Nanobody mutations against a BFD-like [2Fe-2S]-binding protein

The target was a BFD-like [2Fe-2S]-binding domain-containing protein from Bacillota.

Target sequence: MALEMEKYLKVRKAQVQGARTVDELKKISDIVIENEEELKEVETLIKNACKCKNVSIETIVEAVKNGADTVEKVGEVTKAGTGCGRCKGIISNIIENKR

Starting nanobody, numbered sequentially along the chain: QVQLQESGGGLVQAGGSLRLSCTTSGRTDSIEVLSWFRQAPGEEREFVGAIIWDDGITYYADSVKGRFTISRDNAKNTFYLQMNSLKTEDTAVYYCAAYTWDTTGSAREPDYWGQGTQVTVSS

Computed backbone of the complex, before any changes:
Amino acid sequence: MALEMEKYLKVRKAQVQGARTVDELKKISDIVIENEEELKEVETLIKNACKCKNVSIETIVEAVKNGADTVEKVGEVTKAGTGCGRCKGIISNIIENKR
Amino acid sequence: QVQLQESGGGLVQAGGSLRLSCTTSGRTDSIEVLSWFRQAPGEEREFVGAIIWDDGITYYADSVKGRFTISRDNAKNTFYLQMNSLKTEDTAVYYCAAYTWDTTGSAREPDYWGQGTQVTVSS
Repeated sequence: MALEMEKYLKVRKAQVQGARTVDELKKISDIVIENEEELKEVETLIKNACKCKNVSIETIVEAVKNGADTVEKVGEVTKAGTGCGRCKGIISNIIENKR
Repeated sequence: QVQLQESGGGLVQAGGSLRLSCTTSGRTDSIEVLSWFRQAPGEEREFVGAIIWDDGITYYADSVKGRFTISRDNAKNTFYLQMNSLKTEDTAVYYCAAYTWDTTGSAREPDYWGQGTQVTVSS
């Protein structure tokens, strides 16, 4: 990932607050996407929930819709949050909002 | 609710080396980026470098590139700043600081700061 550190952080914080698309990211963050290469990197990053276990947001949403209603249950089904724990905030947001 | 504590500061001669440690505790799994800053007397705090936890990508200020290296030991919740070829202008209080996912901050400034450790480089 070649994103500047500040932009990386803006995406991660926005994900915890419920952003799932670049349009949603722009509504809750002051991120500036300066070119097509950055846009592609942001589009890739915003779909990712847990790099250490290679779990996408879509996979977690599916688990939640199928009844995983706690961070622990999501971890049992998907392995998200069972390694480094960095994605627990995103998981909690998905549980709350079902998206 | 992340606590950061620096250690390893001290007096060193120019050309020498020093390794700083930043021990993290509390909600350490919320840390996305660990960074080092420094502040010399009468100057603004300046960025030294950072490491993204997830993939280990590092960033360095131009003034320290090639001389300083950031690393981490995940088993000990500890990050390091290895400082080589030290110069008198490296004299400063060094801070570790964390950017976390569990705050609504703008991401322009760290969410949590350590108390700092003094590094003095003598000629």

All structures and changes in binding described here were computed, and none was measured.

Trial 1 made Ala107→Ser in CDR3, and this binder was predicted to hold the target about as avidly as the starting design. Both small side chains rested against target Leu9 and Lys10, and the added hydroxyl found no hydrogen-bond partner on the target. Some backbone hydrogen bonds came and went elsewhere, and alanine was retained.

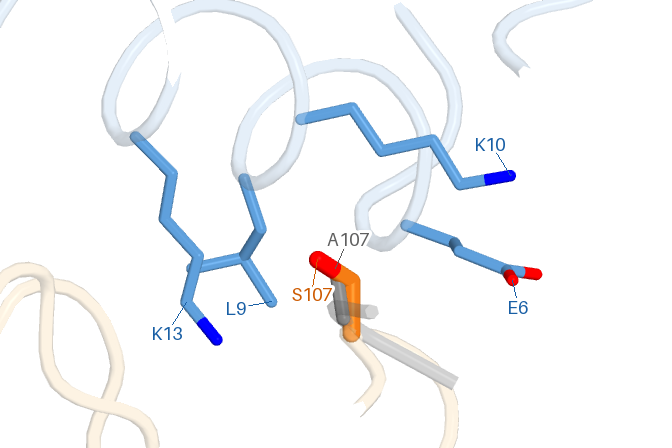
Ala107→Ser near target Leu9 and Lys10, with the old side chain in gray, the new one in orange and target residues in blue. Throughout, dashed lines are the polar contacts of just the one model drawn; the text counts only contacts that most of the models share.

With Tyr99→Gly + Arg108→Glu + Asp111→Thr in trial 2, the nanobody was modelled as a looser partner. In CDR3, Tyr99 had covered target Met5 and Leu9, while Arg108 and Asp111 had formed salt bridges with target Glu6 and Lys13, respectively. The variant could not be placed reliably. Lost hydrophobic cover and lost charge pairing were both plausible causes.

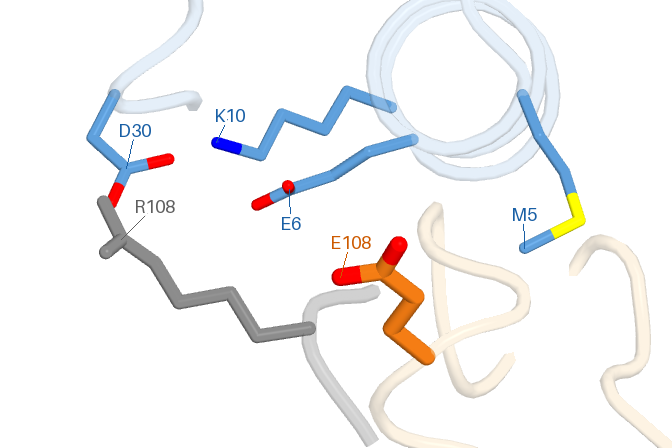
Arg108→Glu near target Glu6 and Lys10, with the variant overlaid on the earlier design's pose.

Trial 3 tested Arg108→Lys, which came out roughly level with the starting design in the prediction. Lysine still lay against target Glu6 but lost the salt bridge, along with arginine's close approach to the like charge of target Lys10. Those effects may have cancelled, and arginine stayed.

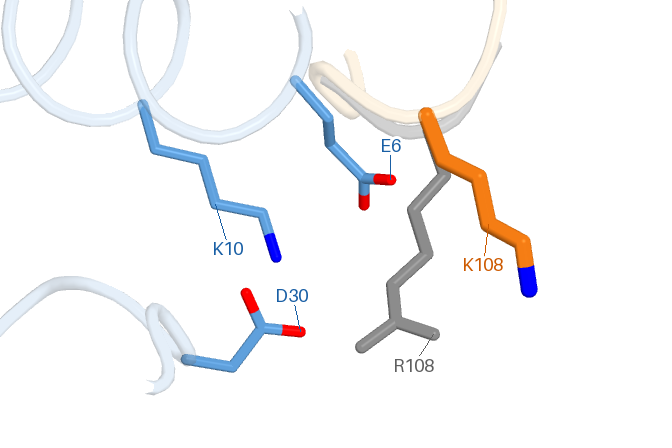
Arg108→Lys beside target Glu6, Lys10 and Asp30.

The binder with Val33→Ala, trial 4, was expected to bind about as avidly as the starting design. This CDR1 valine had touched target Met5 and Leu9, whereas alanine only grazed Leu9. Binder Ala50 and Ile52 picked up contact with Met5, perhaps compensating. The mutation was not kept.

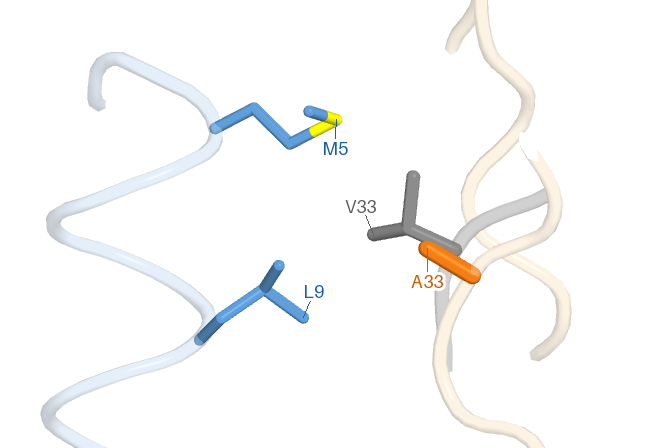
Val33→Ala beside target Met5 and Leu9.

Trial 5 introduced Trp101→Ile in CDR3, giving a predicted tighter partner. Tryptophan had reached across target Val16, Arg86, Lys88 and Gly89 and hydrogen-bonded to the Arg86 backbone. Isoleucine instead settled against Arg12, Lys13 and Val16 on the target helix, where a compact branched group may have better suited the valine and the aliphatic stems of the basic residues. Binder Glu32 also gained packing against target Tyr8, although binder Asp111 lost its salt bridge to Lys13. This became the best design so far.

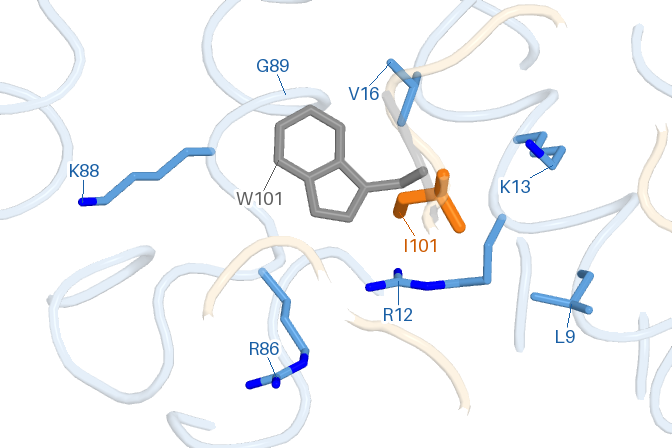
Trp101→Ile among target Arg12, Lys13, Val16 and Arg86.

In trial 6, Tyr59→Trp + Ser106→Arg + Ala107→Asp came out ahead of the best design so far in the prediction. In CDR2, Tyr59 had hydrogen-bonded to the backbone of target Leu3 and leaned on Glu4 and Met5. Tryptophan preserved all of that, and its larger ring also reached target Met1 and Tyr8.

In CDR3, Ser106 had only brushed target Lys13, whereas Arg106 bonded to it through the binder backbone. Ala107 had by then been touching target Leu9, Lys10 and Lys13, but aspartate kept only Lys10 and sat near the like charge of target Asp30. Elsewhere, binder Asp54 gained a salt bridge to target Arg86. The broader ring looked helpful, though this trial alone could not assign credit. All three mutations were carried forward.

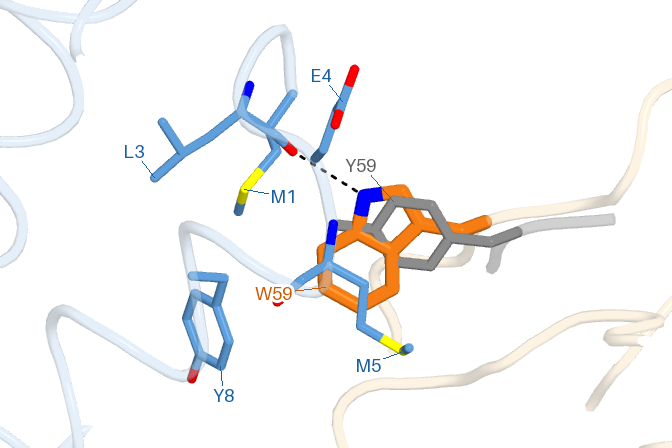
Tyr59→Trp beside target Met1, Leu3, Glu4, Met5 and Tyr8.

Trial 7 added Thr100→Tyr + Asp107→Glu, and the binder was predicted to bind more avidly than the best design so far. With an extra methylene, Glu107 formed a salt bridge to target Lys10 and also lay along Glu6, Leu9 and Lys13, suggesting that aspartate had been too short. Binder position 100 scarcely met Lys13 before or after, while binder Thr103 gained hydrogen bonds to that lysine. Either mutation could have contributed, and both entered the best design so far.

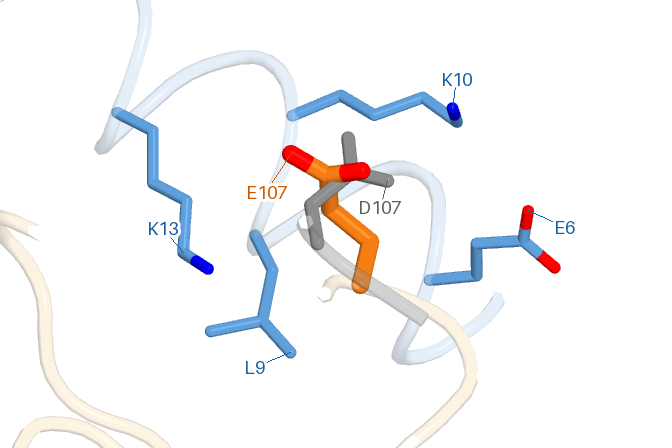
Asp107→Glu beside target Glu6, Leu9, Lys10 and Lys13.

With Trp59→Tyr + Thr103→Gly in trial 8, the nanobody was modelled as a much looser partner than the best design so far. Tyrosine gave up target Met1 and Tyr8. Glycine in CDR3 kept a backbone hydrogen bond to target Lys13 but could not replace the one from threonine's hydroxyl. Both losses may have mattered.

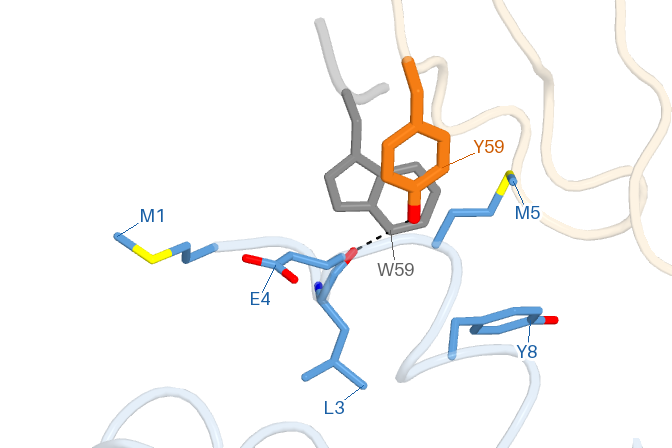
Trp59→Tyr near target Met1, Met5 and Tyr8.

Trial 9 tested Trp59→Tyr + Glu107→Leu, which fell far behind the best design so far in the prediction. The smaller ring again lost target Met1 and Tyr8. Leu107 contacted target Met5 and Glu6, with a backbone hydrogen bond to the latter, but left Leu9, Lys10 and Lys13. Losing the Lys10 salt bridge probably added to the cost.

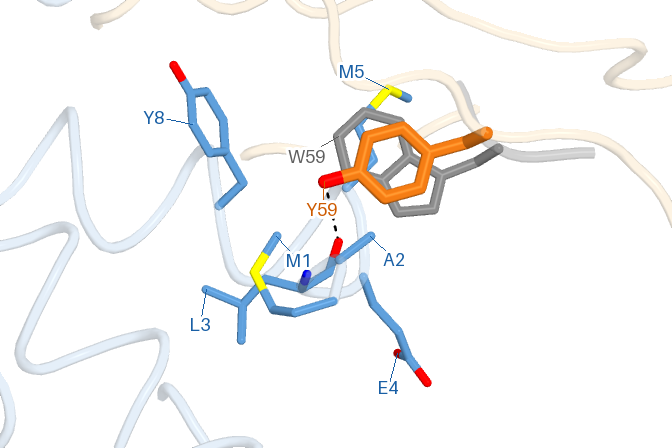
Trp59→Tyr against the target stretch from Met1 to Met5, with Tyr8.

The binder with Ile31→Tyr + Trp53→Arg + Tyr99→Phe, trial 10, was expected to bind far less avidly than the best design so far. Ile31 in CDR1 had used its backbone to bond to target Arg86, and binder Tyr99 had covered target Met5 and Leu9. Neither replacement held a stable contact. In CDR2, Trp53 had lain against Arg86, whereas arginine merely skimmed target Cys84 and Gly85. A positive charge may have been unwelcome there, but its effect was not isolated.

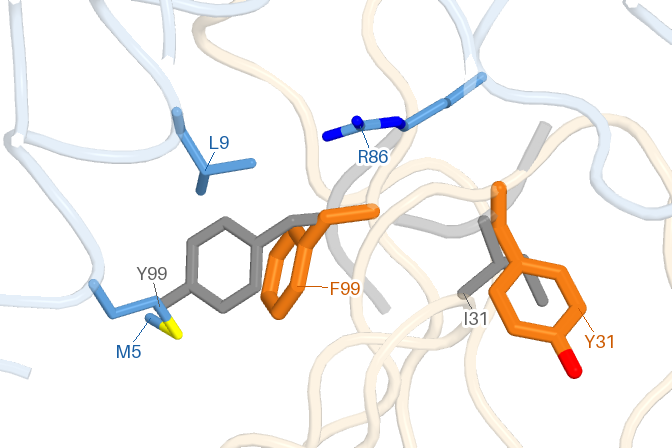
Tyr99→Phe and Ile31→Tyr with target Met5, Leu9 and Arg86.

Trial 11 introduced Tyr99→Gly + Ile101→Trp, and the nanobody was predicted to be a far looser partner. No dependable model of the complex emerged. Glycine removed the ring that had covered target Met5 and Leu9, and tryptophan undid the favorable change from trial 5, replacing an isoleucine that touched target Arg12, Val16 and Arg86. Both plausibly hurt.

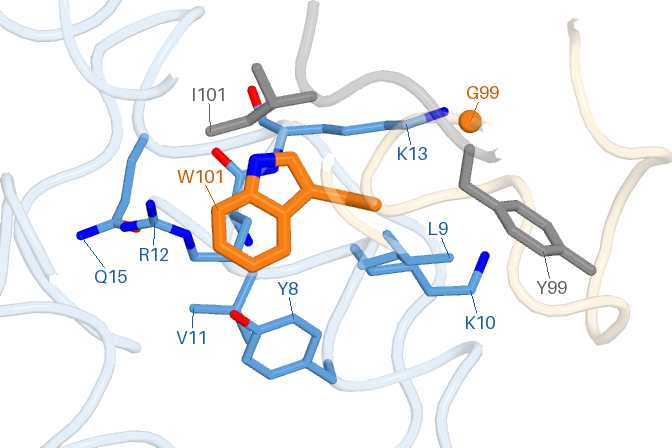
Ile101→Trp and Tyr99→Gly overlaid on the earlier design's pose, near target Leu9, Arg12 and Lys13.

In trial 12, Glu32→Gly + Tyr99→Asn was computed to trail the best design so far by a wide margin. Glu32 in CDR1 had hydrogen-bonded to target Tyr8, touched Leu9 and formed a salt bridge with Arg12. Glycine had no side chain for those jobs, and a small polar asparagine seemed a poor cover for target Met5 and Leu9. That remained an inference, because the binding geometry was uncertain.

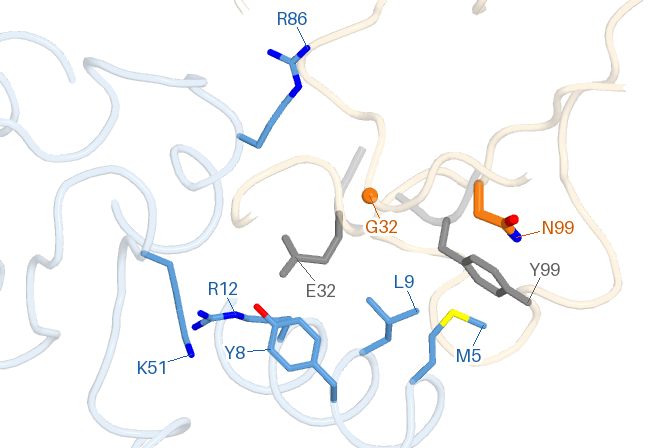
Glu32→Gly and Tyr99→Asn with target Met5, Tyr8, Leu9 and Arg12.

Trial 13 made Trp59→Tyr alone, and this binder was predicted to bind less avidly than the best design so far. The hydrogen bond to the target Leu3 backbone survived, but the ring no longer reached Met1 or Tyr8. Binder Ile57 also left Met1, and binder Asp29 lost its backbone pairing with target Arg86. This isolated a benefit of tryptophan and suggested that the accompanying mutations had deepened the losses in trials 8 and 9.

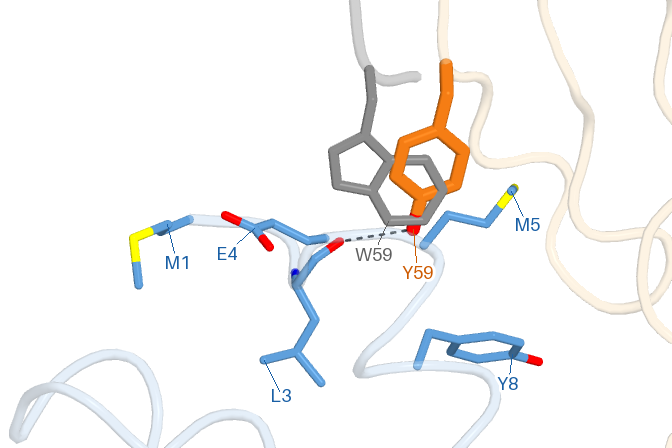
Trp59→Tyr beside target Met1, Leu3 and Tyr8.

With Glu32→Lys + Arg106→Trp in trial 14, the nanobody was modelled as a much looser partner. It had no trustworthy placement, so its contacts were unknown. Reversing the charge that had paired with target Arg12 was a likely problem. Binder Arg106 had only grazed target Lys13 in the best design so far, though a bulky ring there could also have disturbed CDR3.

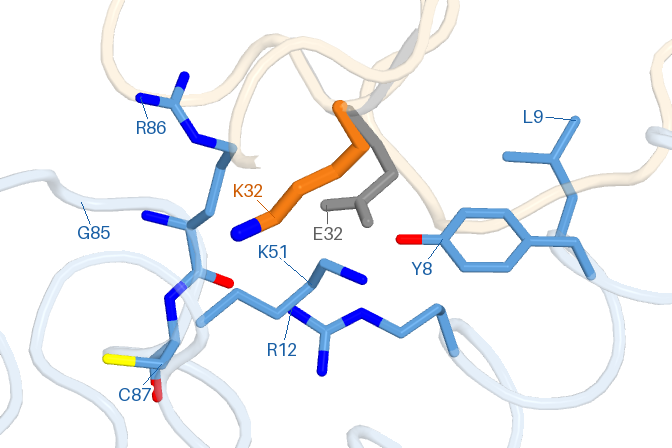
Glu32→Lys near target Tyr8, Arg12 and Arg86, with the variant overlaid on the earlier design's pose.

Trial 15 tested Asp29→Asn + Ser30→Gln + Ile31→Lys in CDR1, which landed far behind the best design so far in the prediction. Binder Asp29 and Ile31 had held target Arg86 through backbone hydrogen bonds, and their replacements made only glancing contact. Binder Gln30 settled against target Gly85 and binder Glu32 gained a salt bridge to Arg86, but binder Trp53 lost that arginine. A more positive loop may have sat poorly beside target Arg86 and Lys88.

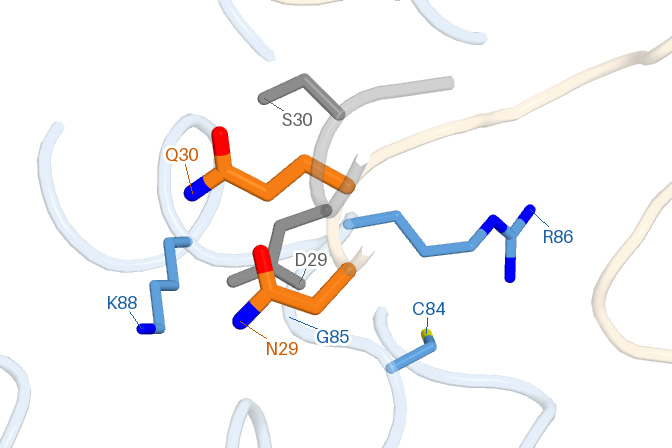
Asp29→Asn and Ser30→Gln beside target Cys84, Gly85, Arg86 and Lys88.

The binder with Tyr100→His, trial 16, was expected to bind far less avidly than the best design so far. Direct contacts did not explain this, since tyrosine had hardly reached target Lys13 and histidine made no lasting contact. Binder Val33 lost target Met5 and Tyr8, and binder Asp29 lost its backbone pairing with target Arg86, so tyrosine may have supported the shape of the binding loops.

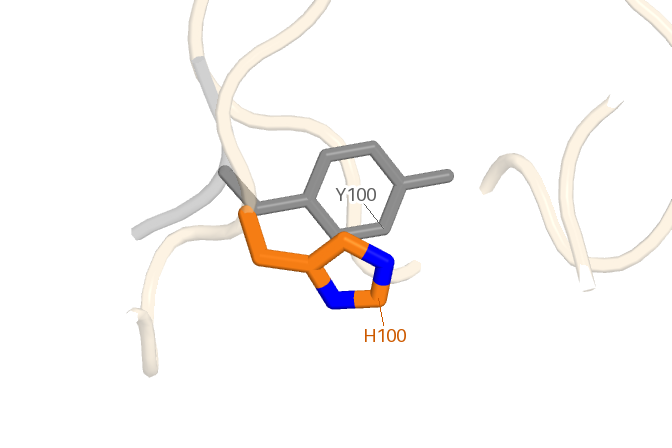
Tyr100→His, with no target residue close enough to be drawn.

Trial 17 introduced Ile52→Trp + Ile101→Ser + Arg108→His, and the nanobody was predicted to be a far looser partner. Its position on the target was unresolved, leaving several possible causes. Tryptophan may have crowded target Tyr8, which Ile52 in CDR2 had touched. Serine offered little hydrophobic surface to target Arg12, Val16 and Arg86, and a mostly neutral histidine was unlikely to preserve the salt bridge to target Glu6.

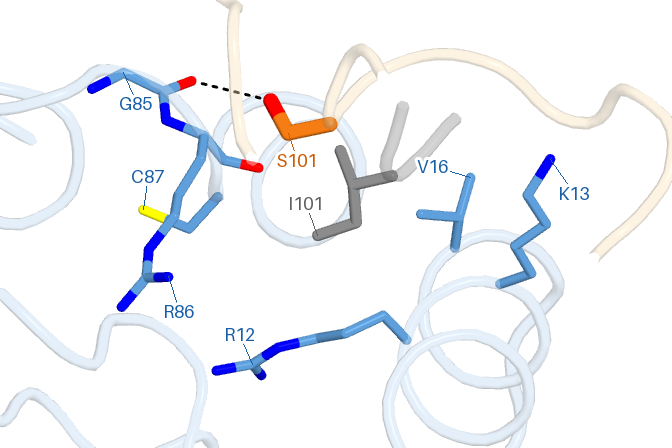
Ile101→Ser among target Arg12, Lys13, Val16 and Arg86.

The overall best was the design from trial 7, carrying Tyr59→Trp + Thr100→Tyr + Trp101→Ile + Ser106→Arg + Ala107→Glu. It was predicted to bind far better than the starting design, with a confidently modelled interface.

Final sequence: QVQLQESGGGLVQAGGSLRLSCTTSGRTDSIEVLSWFRQAPGEEREFVGAIIWDDGITWYADSVKGRFTISRDNAKNTFYLQMNSLKTEDTAVYYCAAYYIDTTGREREPDYWGQGTQVTVSS

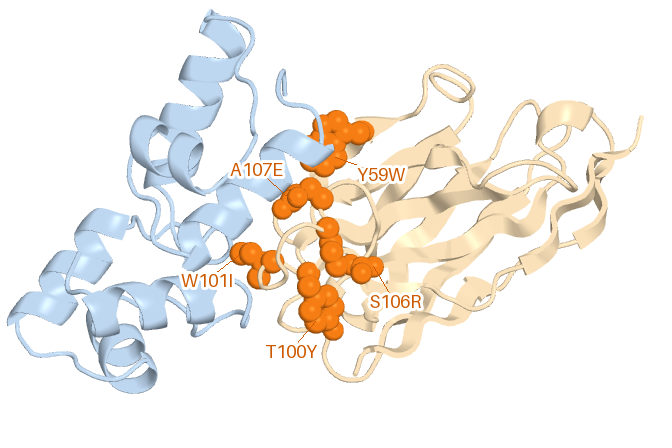
The whole final complex, with the target in pale blue, the binder in pale orange and side chains that differ from the start as orange spheres.

The predictions favored a binder that covered the target's N-terminal helix with fitted hydrophobic groups. The clearest preferences were tryptophan at binder position 59, spanning target Met1, Met5 and Tyr8, and isoleucine at 101, against target Arg12 and Val16. Tyrosine at 100 was strongly preferred to histidine despite little direct contact. Binder Tyr99 covered target Met5 and Leu9, and every variant replacing it fared worse, though always with other mutations present.

Around that patch, the favored design paired binder Glu32 with target Arg12, binder Glu107 with target Lys10, and binder Asp54 and Asp55 with target Arg86 and Lys51. It also held Arg86 with the CDR1 backbone and Trp53, and target Lys13 with the hydroxyl of binder Thr103. Conservative changes at binder positions 33, 107 and 108 were tolerated in the starting design. The predictions argued against shrinking the ring at 59 and, on the evidence of combined mutations, against placing positive charge at 31, 32 or 53, removing the acid at 107, or cutting contact residues down to glycine.